Reading a nanobody's contacts with a DUF596 domain protein

The target is a DUF596 domain-containing protein from Pasteurella testudinis.

Target sequence: MKKIKMDILAKSKGRTFIFLFNYFQQSYGCIEDNPRIKDLFLDFIVELMDKGELRLAYKGEYLIGSHREQVDTLKKAWPTHYNEDDPLFDIDNLWWYAYAPAGPVWIYENGDLIWECPA

Starting nanobody, numbered straight along the chain: QVQLVESGGGLVQAGGSLRLSCAASRRTSKFKFVAWFRQAPGKEREFVAKIRSKDGKTTYGDSVKGRFTISRDNAEYLVYLQMDSLKPEDTAVYYCAADVSLDEDDPFDFDMYWGQGTQVTVSS

This is the structural model for those sequences.
């Protein structure tokens, strides 16, 4: 995994995807300027899952399927546009808390888990 | 730790009014915004209203626009949701949520806090 991605992970691990996505945007461009940011970010989540850094869950239950199939849940629900004033479209903040269909369960080397998926 | 406390919920007849309040446990908390959501049993969480702290800009969900008003009392560090012309469909648990800055010098060092919820029941 590239050094930039390792730094983003280190800053974000243990927290909601809001932090992972916001730090990702600092390196890869913001949602308003980079039309590819969604696909780049979703690919990053698959990479983290493949490396055993996290699993996806929703309301206390792990998602099922391949890592790509699970991430496609986020892709299908991704807002059609950005609007910071409407939580249905506020992908930088409230959308993750209020409407995201999945979030992370962080996995540590000692086997500890931190659940930050939507409740 | 910041705690949010909702109050003002209760039972009201259709056409009536209620005023909900959201208070932070600390008067000096630096909010980026305060929002209200609601959820009825078996339904998805619904956005109700949001007020942005910087400029007071308000946003409303389509189902409540024109009937509900979100406002802020900066002197009391309180956020209100005035709910007028209530309908049975407004029956839900109402939650306030706030985005709290943890470090003024880092725009990414924030966290989201949710209140415990207050029940609003609108009888027909």

All structures and outcomes here are computed, not measured: they are what a structure prediction model expects, and real binding may differ.

1. Problem: The starting nanobody is the first incumbent. A mutant carries two swaps, K50E in CDR2 and D111H in CDR3. Would you please tell me where it stands relative to the incumbent in terms of binding the target? Solution: Far behind, by prediction. In the incumbent, the binder's K50 side chain hydrogen-bonds to the backbone of target E84, while D111 only grazes target Y97. In the mutant, the model cannot settle on a placement for either new residue. A likely reason is charge: E50 puts a negative group beside the target's acidic E84 and D85. The two swaps came together, so neither can be blamed alone. The incumbent stays.

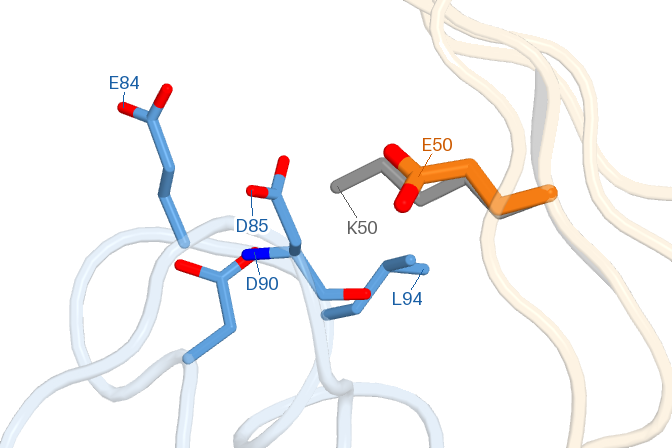
K50E, with the old side chain gray, the new one orange and target residues E84, D85, D90 and L94 blue, the mutant being laid onto the earlier design's pose. Only one of the repeated predictions is pictured each time, with dashes for its possible hydrogen bonds; the description keeps to bonds found in a majority of the models.

2. Problem: F33 sits in CDR1 and packs against N93 and L94 of the target. Does F33V leave binding unchanged? Solution: No, predicted binding goes up, by a plain margin. The smaller V33 makes only a light contact with target L94, so the gain does not come from more contact at this position. Elsewhere, the side chain of binder D111 now hydrogen-bonds to the backbone of target T16. Perhaps a less bulky residue at 33 lets the binder settle better, though that is an inference. F33V is carried forward and becomes part of the incumbent.

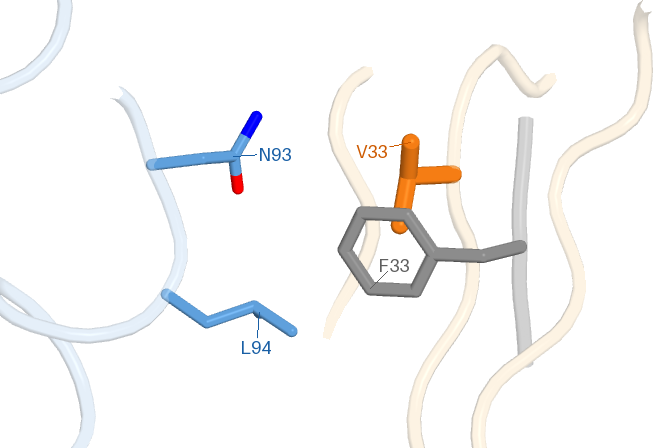
F33V beside target residues N93 and L94.

3. Problem: Two CDR3 swaps arrive together, D109I and M112K. Answer with up, down or flat: how does this mutant affect binding? Solution: Down, and by a large predicted margin. In the incumbent, D109 forms a salt bridge with target R15, and M112 packs against target I18. The mutant has no reliably modelled position for either replacement. Isoleucine cannot pair with a positive charge, and lysine brings a charge to a greasy contact, so both changes plausibly hurt. Their shares cannot be separated. The incumbent stays.

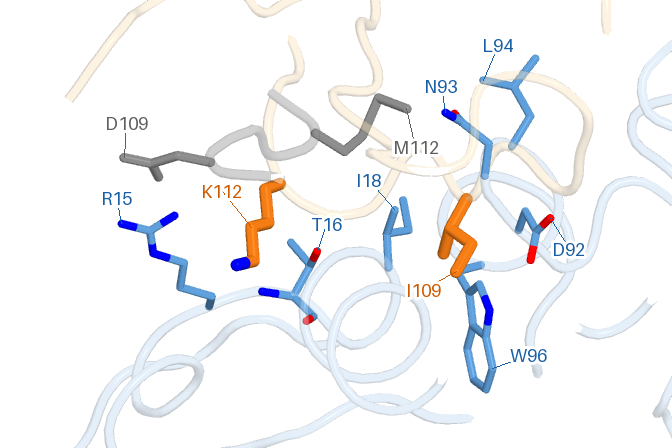
M112K and D109I near target residues R15, T16, I18, D92, N93, L94 and W96, with the mutant laid onto the earlier design's pose.

4. Problem: Now D111H is tried by itself in CDR3. Would you please tell me where this mutant stands relative to the incumbent in terms of binding the target? Solution: Far behind, in the model's view. D111 packs on target R15 and T16, and its side chain hydrogen-bonds to both the backbone and the side chain of T16. H111 has only slight contact with target R15 and Y97. The binder's A35, F37 and R45 also lose packing on target L94 or Y97, while T59, F108 and F110 pick up contacts that do not make up for it. The likely reason is that histidine lacks aspartate's negative charge, which suits the site beside R15. The incumbent stays.

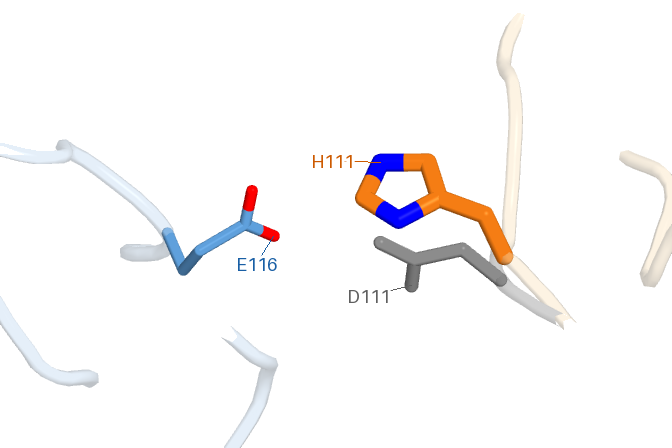
D111H with target residue E116, the old binder being laid onto the new pose.

5. Problem: One mutant combines V33A in CDR1 with K57R in CDR2. Does the pair leave binding unchanged? Solution: No, predicted binding goes down, and far down. R57 keeps the salt bridge that K57 makes with target D85, as expected when one positive side chain replaces another. A33 has no lasting contact with the target, whereas V33 at least brushed L94. The side chain of binder R45 also loses its hydrogen bond to the backbone of target A119, while K50 gains packing on L94. These modest changes do not fully explain so large a fall, and the swaps are not separated. The incumbent stays.

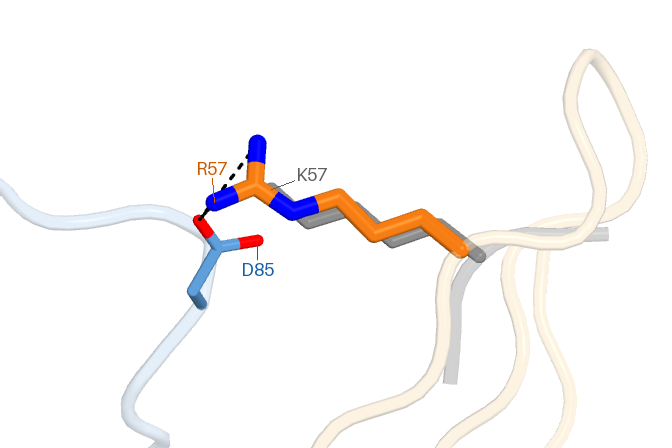
K57R beside target residue D85.

6. Problem: Two more CDR3 swaps are paired, F108D and D111G. Answer with up, down or flat: how does this mutant affect binding? Solution: Down, with a large predicted drop. F108 packs on target Q26, but D108 only skims F19 and Y23. G111 has no side chain to replace D111's hydrogen bonds to target T16, and it makes no steady contact of its own. Packing by binder A35, F37 and R45 is lost too, despite new contacts from F110 and M112. The missing T16 bonds are a reasonable suspect, but this mutant alone does not divide the blame. The incumbent stays.

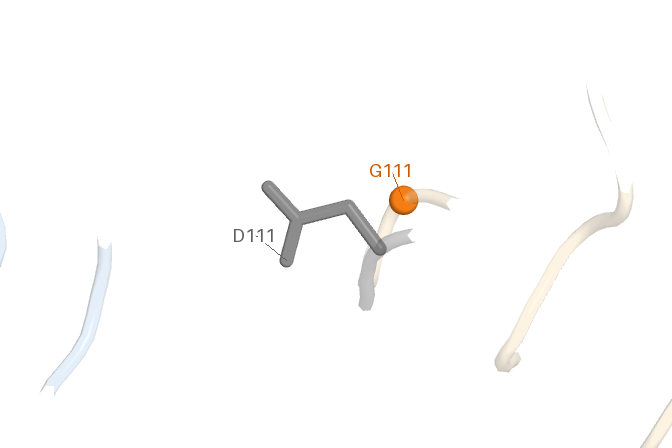
D111G with the old binder laid onto the new pose, where no target residue is close enough to be drawn.

7. Problem: F108 in CDR3 rests against target Q26. Would you please tell me where the F108I mutant stands relative to the incumbent in terms of binding the target? Solution: Far behind, according to the prediction. Isoleucine is also hydrophobic, but it is smaller and has no aromatic ring. The model gives no trustworthy position for I108, so there are no new contacts to compare with the old one. The size of the fall therefore goes unexplained. The incumbent stays.

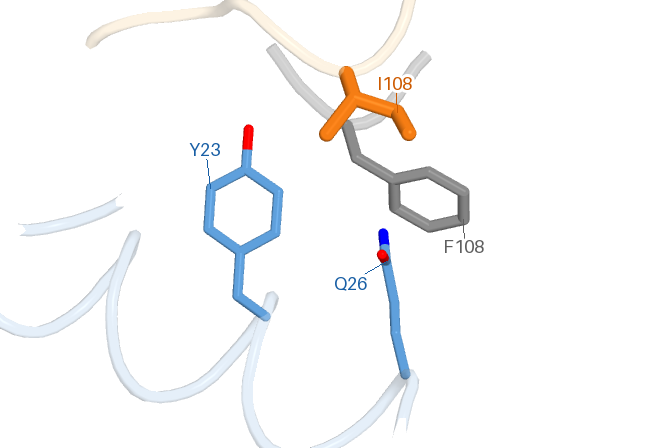
F108I beside target residues Y23 and Q26.

8. Problem: D111E keeps the negative charge in CDR3 but lengthens the side chain. Does it leave binding unchanged? Solution: No, predicted binding goes down, plainly though not drastically. E111 forms a salt bridge with target R15, yet the hydrogen bonds that D111 makes with target T16 disappear. F108 and F110 gain contacts, while binder A35, F37 and R45 lose packing on L94 or Y97. The inference is that charge alone is not enough here: the shorter aspartate suits T16 better. The incumbent stays.

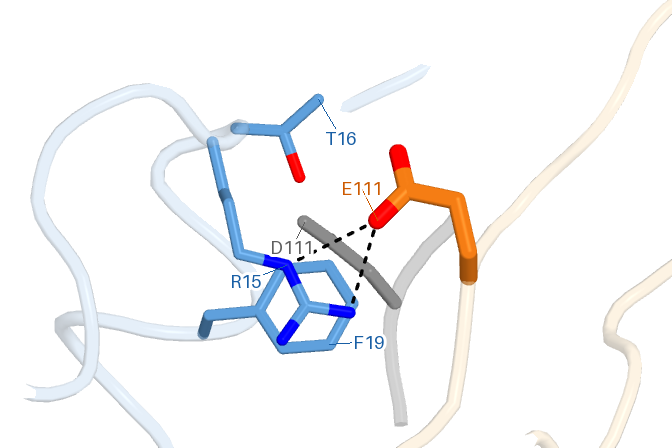
D111E beside target residues R15, T16 and F19.

9. Problem: M112, in CDR3, packs on target I18. Answer with up, down or flat: how does M112I affect binding? Solution: Down, with a large loss predicted. I112 still packs on I18 and even adds target Y97, so local contact is not what goes missing. The losses lie elsewhere: binder R45 gives up its packing on Y97 and its hydrogen bond to the backbone of A119, and D111 gives up its bond to the backbone of T16. Isoleucine is branched and less flexible than methionine, which may disturb the fit around it. The incumbent stays.

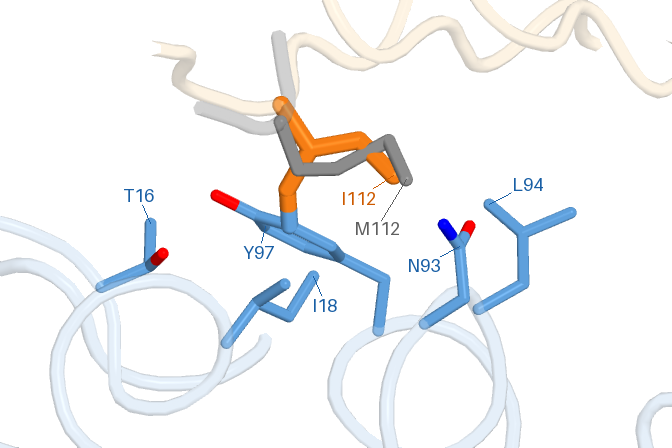
M112I among target residues T16, I18, N93, L94 and Y97.

10. Problem: A35 sits in CDR1 against target L94. Would you please tell me where the A35S mutant stands relative to the incumbent in terms of binding the target? Solution: Far behind, as modelled. Serine is only slightly larger than alanine, but it is polar. No dependable placement emerges for S35, so the contacts cannot show why such a small swap costs so much. The incumbent stays.

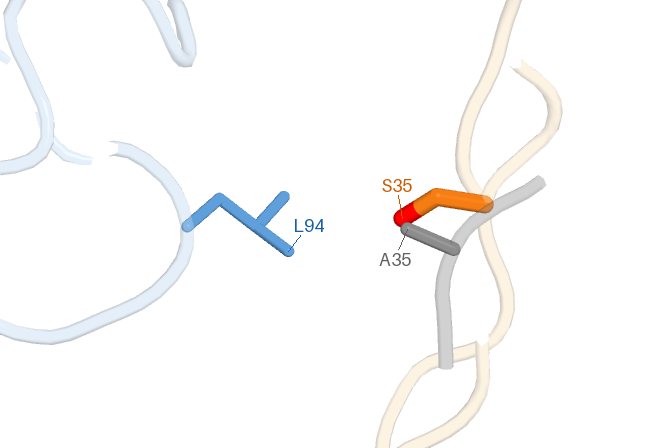
A35S beside target residue L94.

11. Problem: F110 is a CDR3 aromatic that packs on target N22. Does F110E leave binding unchanged? Solution: No, predicted binding goes down by a wide margin. The position of E110 is too uncertain in the model to read any contacts from it. The swap replaces a bulky hydrophobic ring with a charged, flexible chain, and losing that ring is the likeliest cause. The incumbent stays.

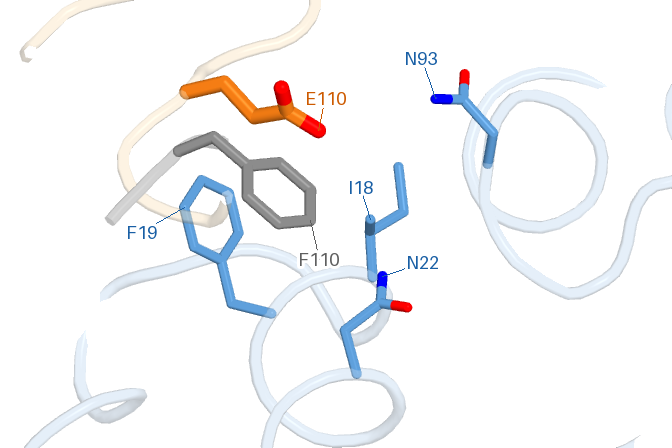
F110E near target residues I18, F19, N22 and N93.

12. Problem: F108Y keeps the ring at CDR3 position 108 and adds a hydroxyl. Answer with up, down or flat: how does this mutant affect binding? Solution: Flat, or close to it, by prediction. Y108 no longer holds a steady contact with the target, whereas F108 packs on Q26. Since losing that contact costs almost nothing here, it is probably not a major support. With no gain to show, the swap is not adopted and the incumbent stays.

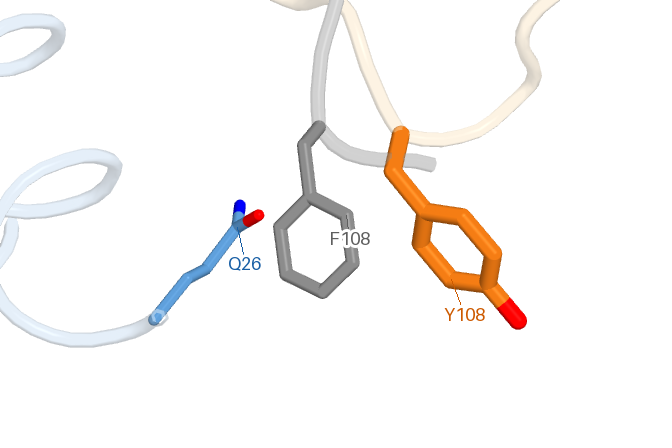
F108Y beside target residue Q26.

13. Problem: F108D, seen earlier alongside D111G, is now tested alone. Would you please tell me where this mutant stands relative to the incumbent in terms of binding the target? Solution: Ahead, by a plain predicted margin. D108 has only a faint contact with target F19 in place of F108's packing on Q26, so direct contact does not explain the gain. One inference is that a polar residue suits this position. The result also clarifies the earlier pair: as F108D helps by itself, D111G is the probable source of that fall. F108D joins F33V in the new incumbent.

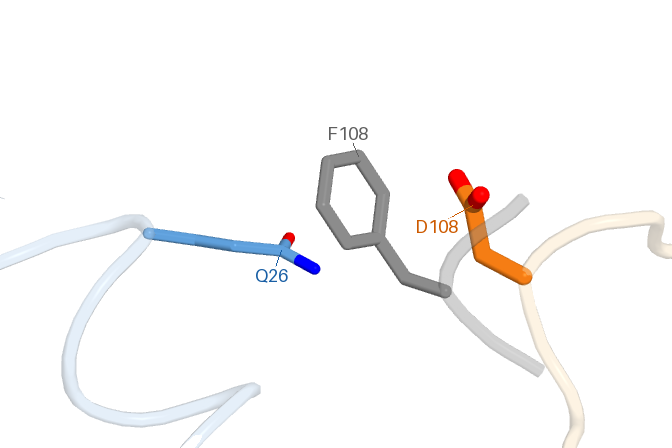
F108D beside target residue Q26.

14. Problem: K50T in CDR2 is combined with A97T in CDR3. Does the pair leave binding unchanged? Solution: No, predicted binding goes down, and steeply. The incumbent's K50 side chain bonds to the backbone of target E84, and the binder's A97 packs on the target's Y97. Neither threonine can be placed with confidence. Threonine is shorter than lysine and uncharged, so losing the link to the acidic loop is a plausible cause, but A97T may share the blame. The incumbent stays.

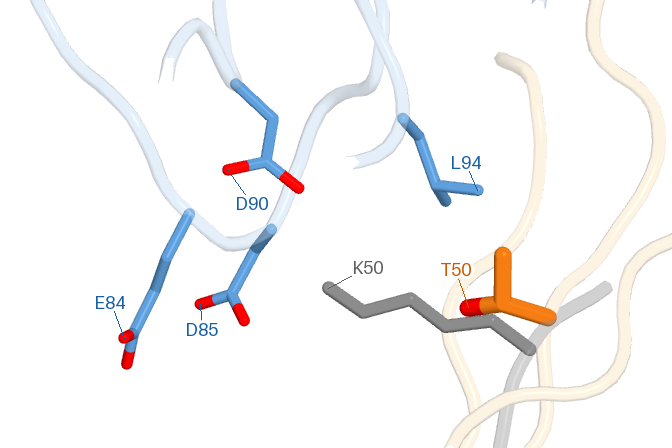
K50T near target residues E84, D85, D90 and L94.

15. Problem: Two CDR3 swaps are made at once, D99E and M112F. Answer with up, down or flat: how does this mutant affect binding? Solution: Flat, more or less, in the prediction. D99's hydrogen bond to target N93 gives way to light contact between E99 and both N93 and Y97. F112 leaves I18 and packs on L94 and Y97. The whole pose shifts: binder R45 and F47 gain hydrogen bonds around target A98 and Y99, while A35 and F37 lose packing on L94 or Y97. Gains and losses appear to balance. The incumbent stays.

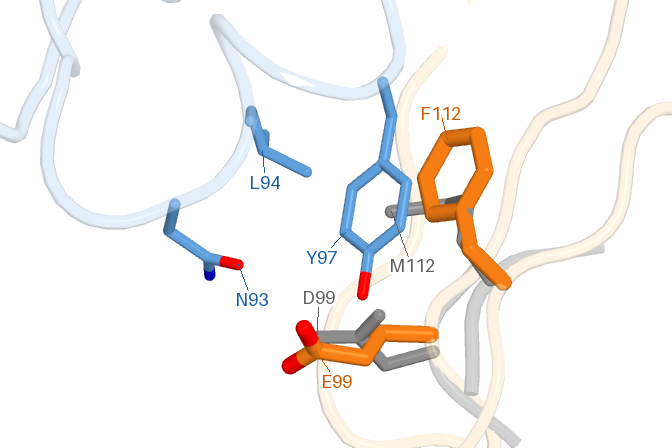
M112F and D99E near target residues N93, L94 and Y97, with the old binder laid onto the new pose.

16. Problem: D99E is now made without its partner. Would you please tell me where this mutant stands relative to the incumbent in terms of binding the target? Solution: Behind, by a plain predicted margin. E99 keeps the hydrogen bond to target N93, but A35 and F37 lose the same packing as in the previous mutant, and R45 and F47 gain the same bonds. The longer side chain may push the binder out of its preferred position. As the pair came out level, M112F seems to offset some of the harm from D99E. The incumbent stays.

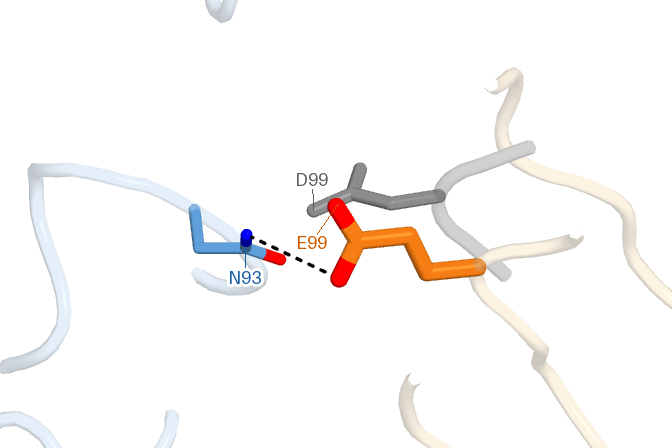
D99E beside target residue N93.

17. Problem: A35S returns, this time with A97P in CDR3. Does the pair leave binding unchanged? Solution: No, predicted binding goes up, plainly. S35 still packs on target L94, and the binder's P97 still packs on the target's Y97. M112 adds packing on Y97, while F37 loses its contact with Y99. Since A35S alone fell far behind, its effect depends on its surroundings. Proline's rigidity may help steady CDR3, but A97P was never tested alone. Both swaps are carried forward.

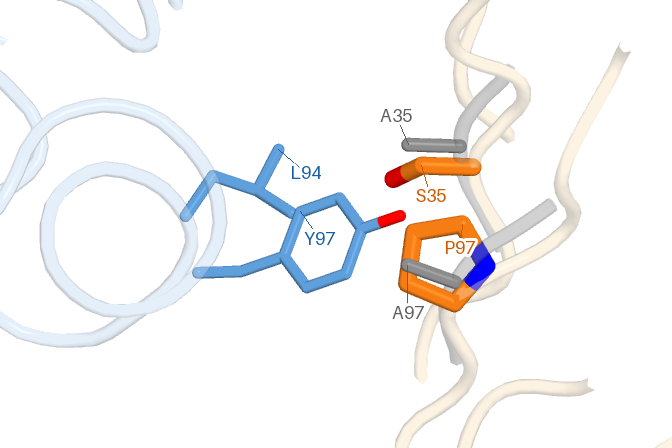
A35S and A97P beside target residues L94 and Y97.

The overall best design carries F33V, A35S, A97P and F108D, and is predicted to be far better than the starting nanobody.

Final nanobody: QVQLVESGGGLVQAGGSLRLSCAASRRTSKFKVVSWFRQAPGKEREFVAKIRSKDGKTTYGDSVKGRFTISRDNAEYLVYLQMDSLKPEDTAVYYCPADVSLDEDDPDDFDMYWGQGTQVTVSS

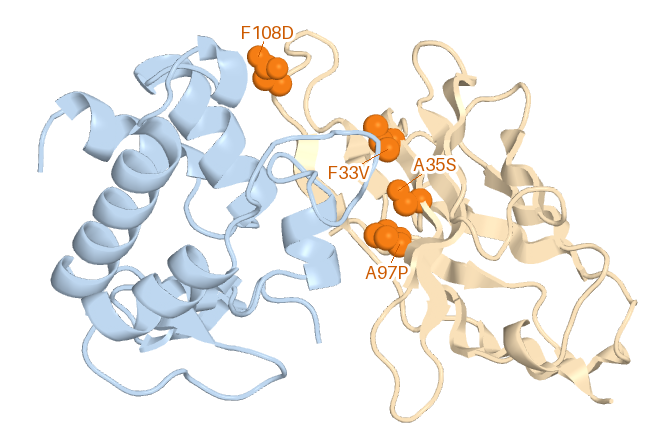
The whole final complex, with the target pale blue, the binder pale orange and the side chains that differ from the start shown as orange spheres.

What does this target want from a binder? The predictions favor positive side chains in CDR2 facing the acidic E84 and D85: K50, R52 and K57. Avoid a negative charge at 50, though both swaps tried there had partners. In CDR3, they favor a short, negative D111 beside target R15 and T16; histidine and glutamate both do worse, and glycine probably does too. D109 also meets a positive residue, K11 in the final model, and D99 is preferred to glutamate near N93.

Around the target's I18, L94 and Y97, the predictions favor hydrophobic contact. Keep a flexible M112: isoleucine fares far worse, lysine fell in a pair, and phenylalanine only drew level alongside D99E. Keep the aromatic F110 rather than a charge. At 33, valine beats phenylalanine, while alanine failed only in company. Position 108 favors aspartate, accepts tyrosine and rejects isoleucine, for reasons the contacts leave open. Treat S35 and P97 as a pair, since serine at 35 without the proline is predicted to do badly.